Designing a minibinder against Bordetella pertussis CheZ

The target is protein phosphatase CheZ from Bordetella pertussis.

Target sequence: MNATDTGMQADPTDLIQRIASLTRMLRDSMRELGLDQAIKDAAEAIPDARDRLRYVAQMTEQAANRVLNATEAAGPIQDGMARGAQALDERWQQWYDQPLELPQARALVQDTRAFLAAVPQHTQQTQAKLMEIVMAQDFQDLTGQVIMRMMDVVGAIERELLQVLLDNVPQERRDEANSLLNGPQVNPGGKADVVTSQDQVDDLLASLGF

Starting binder sequence: SPSDDYLDALVEFLRALSTSDGDDEEDDERLATTFIKFLLAAIPYYESQGDEEGVERLRKTLAIVASSSSQ

Co-folded model of the target and the binder:
């Protein structure tokens, strides 16, 4: 039987009603600007763009994994050739420093020829992995145009919100809101204002239970 | 994710704007609720994008709305 107390909205209630009034003014302003259809179109298009963005993210992850797998496969091939070449070079240096007996010399020549015969196969395997890397980048992304249109609608909403605030606040706050519309201010001295604004935002979030 | 939360809140707000008609109290509550949720979701989203200018702009906007009681 506890009836909704008067604090349910903000006296508090006052704050929520003011937000609703400002939001209704924004709605009406957007309608007067002829943006109703753009808003409706954006609300319908955003879920599709989100699905396409998930698809792009999945394709990007798959491409990254294919690149990593190809790189990880090519690395041992290259390392093996480098180690094999160095080991043979050291054995040839030993022959230069001291005569090898005929069986050891024959083995060195045979091992060297086997290494040289394997080089074309190893380089071909490496080239195939490089081709896999190039092909992993092959996909199309059409969601960028939809995302940019969503950002246009969001930008229009933000600008109109600031205009509604300009029309409904005292002159001192109008100067502050104008600076938001014009972008970053070059003129300094706003840090005290920023700190005060932060406290007010924190108070709003606390009063709403956030 | 911040992007998912932002897009969800944005869609709900845009729907409230497009379907709102007149000045019914239920419409007012829906408009205010979706607007607040959108602004609250936008801050973490802009933070996740590294857009510090956008975060500052949103916080200043909320502060102007909140400070109306000082008038």

Every structure and binding outcome described here comes from computational prediction rather than measurement.

Mutant 1. S20T/K60Q/V65A/S68A and predicted binding to the target. Direction: essentially none. Binder T20 keeps the serine's hydrogen bonds to target R27 and R31. Binder K60 rests on target L180, whereas Q60 only grazes the patch around target A177 and L181. Binder A65 gives up most of the valine's contact with target I19, L22 and L165. The binder shifts position without a net benefit, so the starting design remains the incumbent, the best design so far.

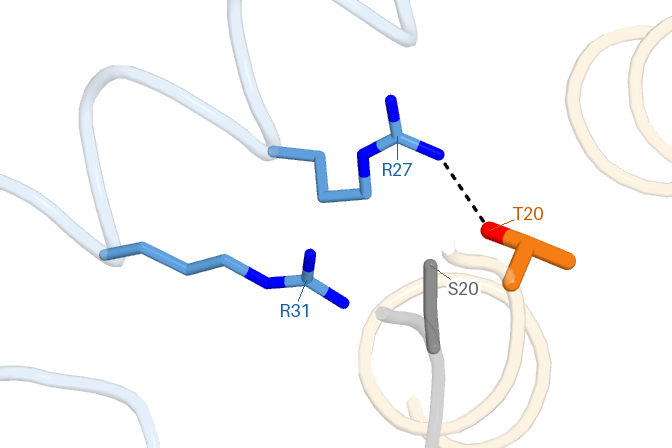
S20T beside target R27 and R31, with the old side chain gray, the new one orange and target residues blue. Here and below, any dashes link polar atoms that lie close in one sampled model; only those that persist from model to model count as bonds in the text.

Mutant 2. The L14Q/V65A/S68L/Q71R variant is predicted to lose a great deal of affinity. No reliable bound arrangement emerges, so only the old contacts offer clues. Binder L14, in helix 1, sits against target I39, A42 and A43, a nonpolar patch that offers little to a glutamine amide. That makes L14Q my main suspect, though it isn't tested alone. The incumbent stays.

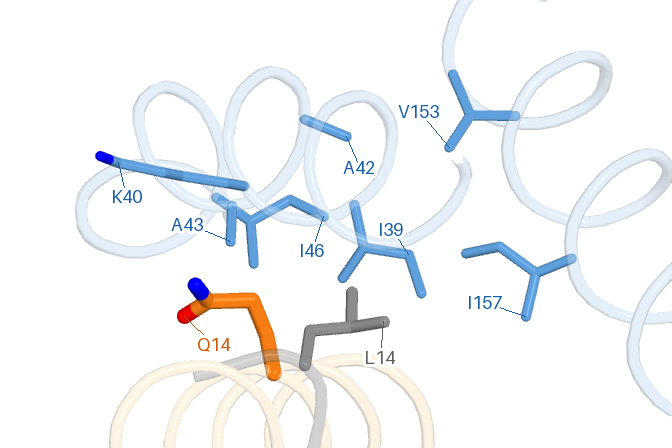
L14Q with target I39, A42, A43 and I46.

Mutant 3. If I had to sum up the prediction for D8E/L14S/L62F/V65W, it'd be much worse. Again the model cannot place the binder with confidence. Serine is too small and polar to replace binder L14 well, while the aromatics could crowd the places where binder L62 meets target V201 and V65 meets target I19. D8E at least retains the charge that pairs with target R50. Losing L14 is a plausible cause shared with mutant 2, and nothing is kept.

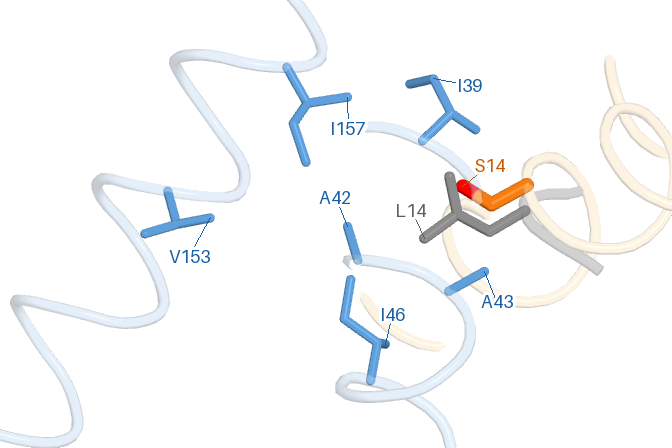
L14S with target I39, A42, A43 and I46.

Mutant 4. K60F and modelled binding. Direction: upward. The lysine in binder helix 3 lies against target L180, while the phenylalanine settles among target L166, R174, A177, N178 and L181. The binder shifts, bringing its Y6 and L7 onto target V154 and letting Y6 hydrogen-bond to target E158. Mutant 1 shows a similar rearrangement without a gain, so I infer that the benefit comes from the ring covering a partly nonpolar patch that glutamine only skims. This becomes the incumbent.

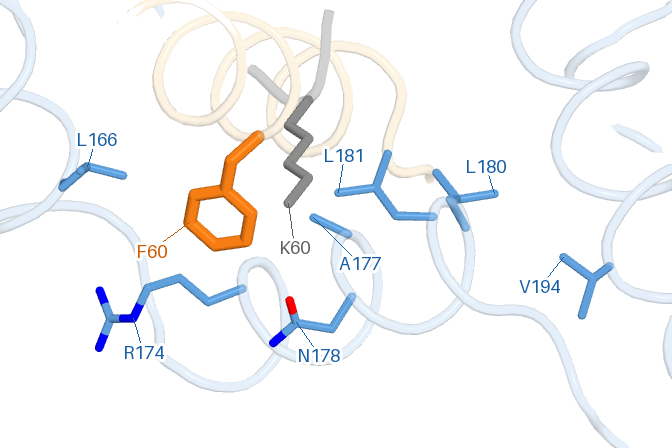
K60F with target L166, R174, A177, N178, L180 and L181.

Mutant 5. The K37P/L58N/V65A/S69P variant is expected to keep roughly the incumbent's affinity. Binder position 58 trades packing against target L162 for a hydrogen bond to target E158, and binder A65 loosens the contact with target I19. Binder P37 still touches target F210, while P69 loses a backbone hydrogen bond to target E176 but reaches target R18. The gains and losses may cancel, and the incumbent stands.

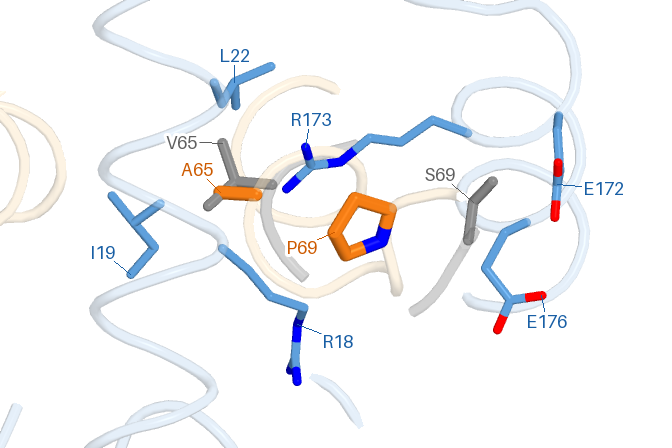
V65A and S69P with target R18, I19, L22, R173 and E176.

Mutant 6. In a word, the prediction for A63L/S67T/S68A/S70P is neutral. Binder L63 adds target L180 to the alanine's contacts with A177 and L181, and binder A68 and P70 both meet target R18. However, binder S68's hydrogen bonds to target E176 disappear, and T67 only brushes target R173. Added packing seems to offset lost polar contact, and none of these swaps is adopted here.

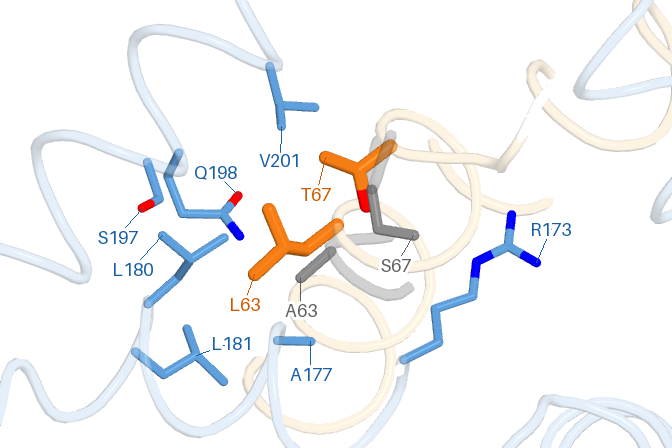
A63L and S67T with target R173, A177, L180 and L181.

Mutant 7. D23W and computed binding. Direction: none to speak of. In the binder loop after helix 1, the aspartate leans on target R24, whereas the tryptophan makes only glancing contact with target R27. A large ring probably earns little unless it finds a surface to cover. The incumbent is unchanged.

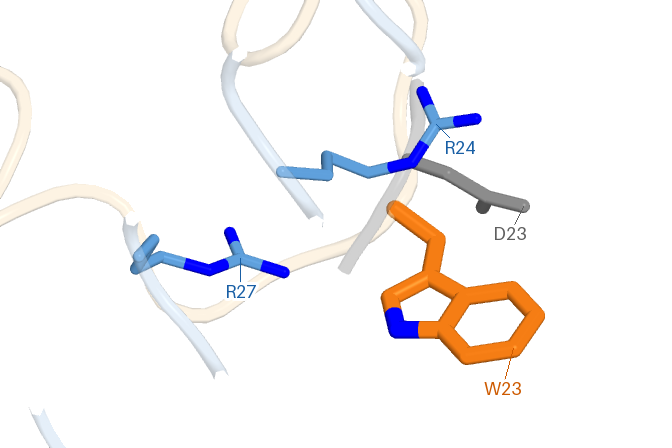
D23W with target R24 and R27.

Mutant 8. The V11L variant is predicted to bind about as well as the incumbent. Binder V11, in helix 1, already touches target I46 and P47, and leucine extends that to target A43. Both side chains suit this nonpolar surface, but the extra reach brings no evident benefit, so valine stays.

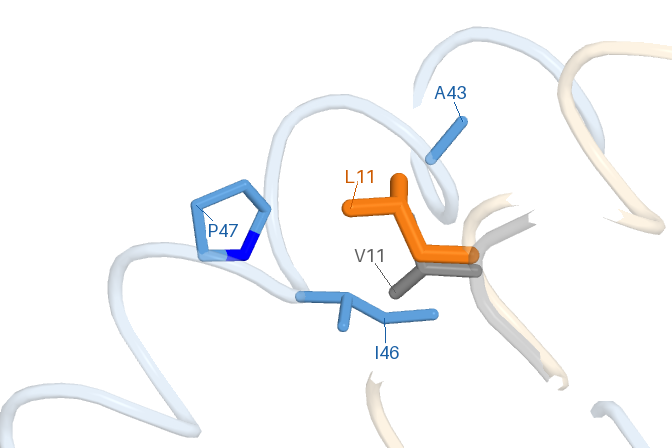
V11L with target A43, I46 and P47.

Mutant 9. My one-word reading of the V11I prediction is neutral. Isoleucine keeps the valine's contacts with target I46 and P47 and also reaches target R50. Together with the leucine result, this suggests that valine already supplies the useful packing at this position. The incumbent holds.

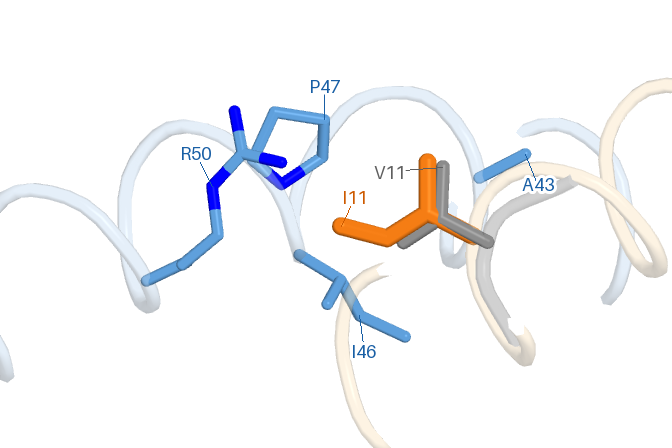
V11I with target A43, I46, P47 and R50.

Mutant 10. T61V/V65A/S67T/S70P and predicted binding. Direction: slightly upward. Where binder S67 rests against target R173 and E176, T67 hydrogen-bonds to target R173, makes a backbone hydrogen bond with R18 and touches E176 and A177. Binder A65 eases off target I19, position 61 stays in light contact with target L162, and position 70 still has no steady partner. The new bonds may help, but S67T doesn't form them in mutant 6, so the credit belongs to the combination. All four swaps enter the incumbent.

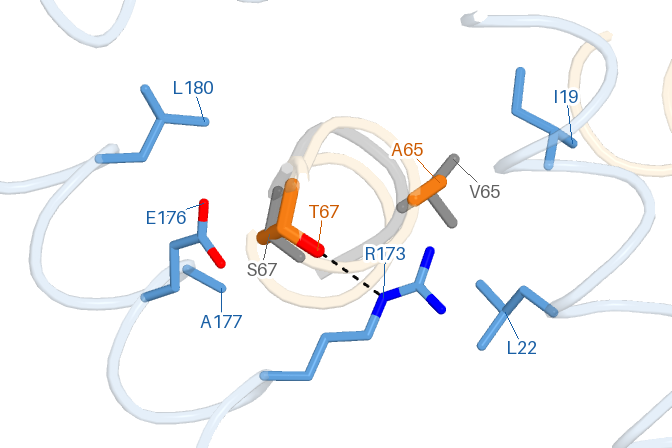
S67T and V65A with target I19, L22, R173, E176 and A177.

Mutant 11. The S3I/S20Q/D21Q/F35S variant is expected to lose affinity. Binder F35, in helix 2, nestles against target L22, T23 and L165, and serine replaces all that with a hydrogen bond to T23. Binder Q20 also drops the hydrogen bond that S20 makes to target R27. Binder I3 gains contact with target M151, and Q21 changes little. The missing ring is my likeliest explanation, though the loop may contribute. The incumbent stays.

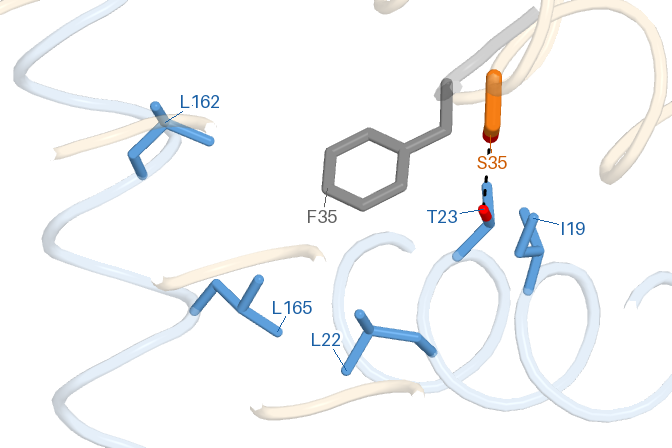
F35S with target I19, L22, T23 and L165.

Mutant 12. If I had to sum up T67R's modelled effect in a word, it'd be neutral. At the end of binder helix 3, arginine keeps the backbone hydrogen bond with target R18 and forms a salt bridge to target E176, but loses the threonine's hydrogen bond to target R173. This looks like an even exchange of polar contacts, and T67 remains.

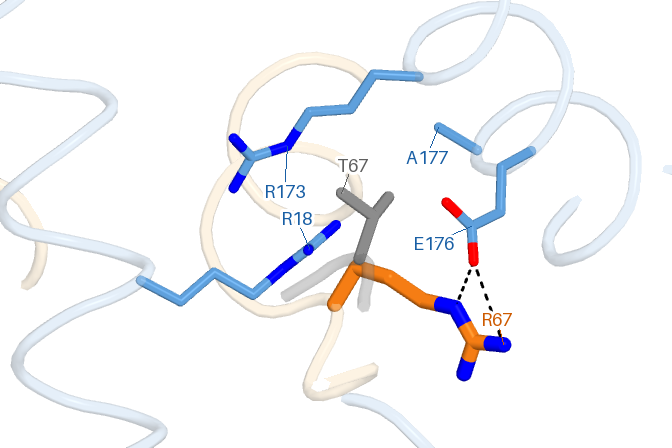
T67R with target R18, R173, E176 and A177.

Mutant 13. Y6Q/L14E/I36Y/K37I and computed binding. Direction: sharply downward. The predicted complex is too uncertain to read new contacts from. L14E puts a charge where the binder faces nonpolar target I39, A42 and A43, and this is the third polar replacement of L14 to accompany a collapse. Removing binder Y6's ring from target M151 and V154, or enlarging I36 against target I19, L205 and F210, could also hurt. Nothing carries forward.

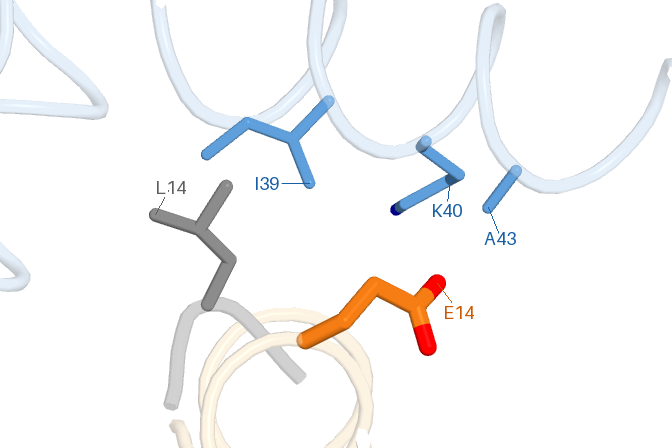
L14E with target I39, K40 and A43, the old binder laid onto the new pose.

Mutant 14. The D24G/A63L/I64F/S68L variant is predicted to bind more weakly. Binder F64 touches the same target residues as I64 (L22, V169, R173 and A177) but loses the backbone hydrogen bond with R173. Binder L68 exchanges hydrogen bonds to target E176 for contacts with R18, L22 and R173. Binder F35 also comes away from target T23 and L165, so extra bulk on and just past helix 3 may disturb the neighbouring packing. A63L, tolerated in mutant 6, is a weaker suspect. The incumbent stands.

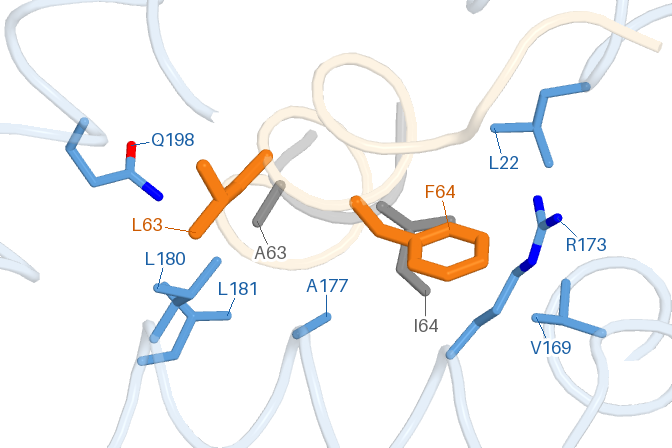
I64F and A63L with target L22, V169, R173, A177, L180 and L181.

Mutant 15. In brief, the prediction for D21E/P44E/L58N/S68A is slightly better. Binder N58 hydrogen-bonds to target E158, which the leucine hardly reaches. Binder A68 trades the serine's bonds to target E176 for packing and a backbone hydrogen bond with target R18. Binder positions 21 and 44 have little or no target contact before or after. Both L58N and S68A appear in earlier neutral mutants, so the contacts don't fully explain the gain. This becomes the incumbent.

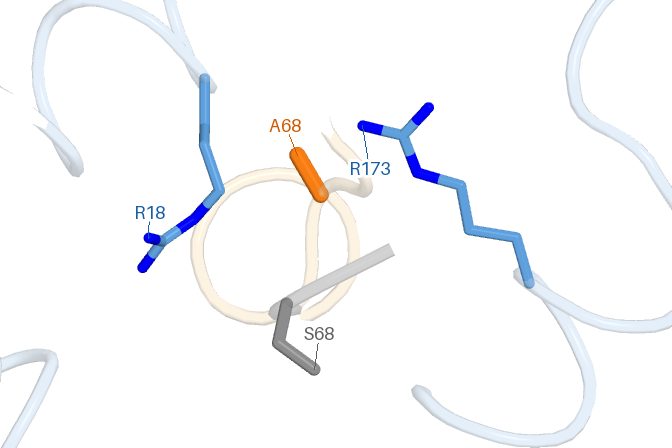
S68A with target R18 and R173, the old binder laid onto the new pose.

Mutant 16. Y6R/E21G/A63K/A65V and modelled binding. Direction: downward. Binder R6 forms a salt bridge with target E158 and still meets V154, but loses the tyrosine's packing against target M151 and E158. Binder K63 leaves target A177 and puts a charged side chain beside L180 and L181. Binder V65 makes firmer contact with target I19 and L22 without rescuing the set. I suspect the charged residues suit these largely nonpolar surfaces poorly, though neither is isolated. The incumbent stays.

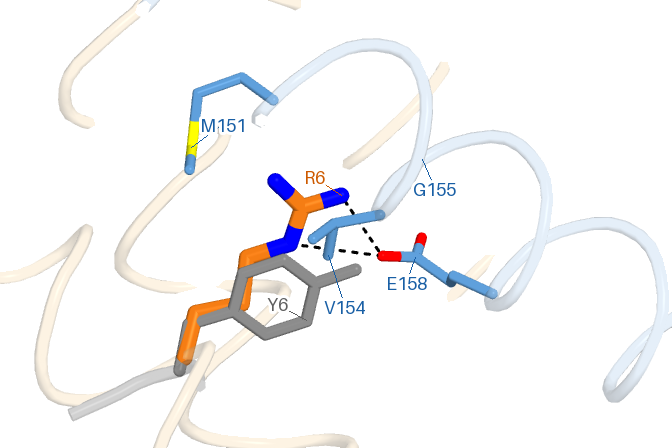
Y6R with target M151, V154, G155 and E158.

The best design overall is mutant 15, which carries D21E/P44E/L58N/K60F/T61V/V65A/S67T/S68A/S70P. It is predicted to bind far better than the starting design, with a confidently modelled interface.

Final binder sequence: SPSDDYLDALVEFLRALSTSEGDDEEDDERLATTFIKFLLAAIEYYESQGDEEGVERNRFVLAIAATASPQ

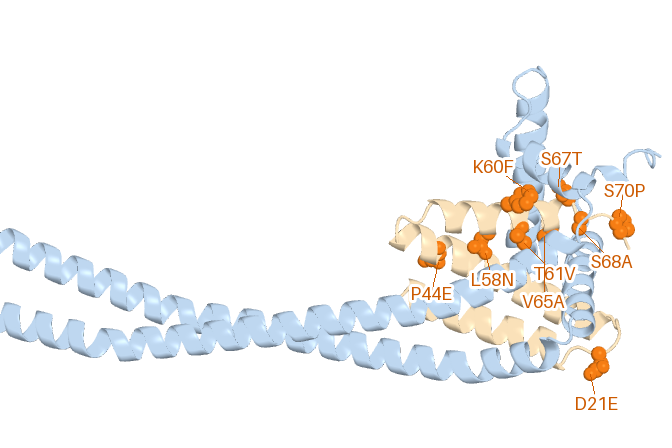
The whole final complex, with the target pale blue, the binder pale orange and side chains that differ from the start as orange spheres.

For this target, the predictions favor nonpolar anchors on all three binder helices. The clearest case is phenylalanine at binder position 60, against target L166, A177 and L181, the only swap that helps when tested alone. They also favor keeping binder L14 against target I39, A42 and A43, F35 against target L22, T23 and L165, Y6 against target M151 and V154, and I64 against target L22 and V169, although that evidence comes from combined swaps. Binder position 11 accepts valine, leucine or isoleucine, and alanine is enough at 65.

Around those anchors, the favored model pairs binder D8, D27 and D28 with target R50, R27 and R24, respectively. It also surrounds target E158 with polar partners: binder Y6, Y46, R57 and N58. The predictions argue most strongly against a polar or charged residue at binder position 14, and more tentatively against removing the rings at 6 and 35 or adding bulk at 64 and 68 together. Extra contacts alone often leave predicted binding unchanged, so they are a poor reason to give up a well-seated nonpolar side chain.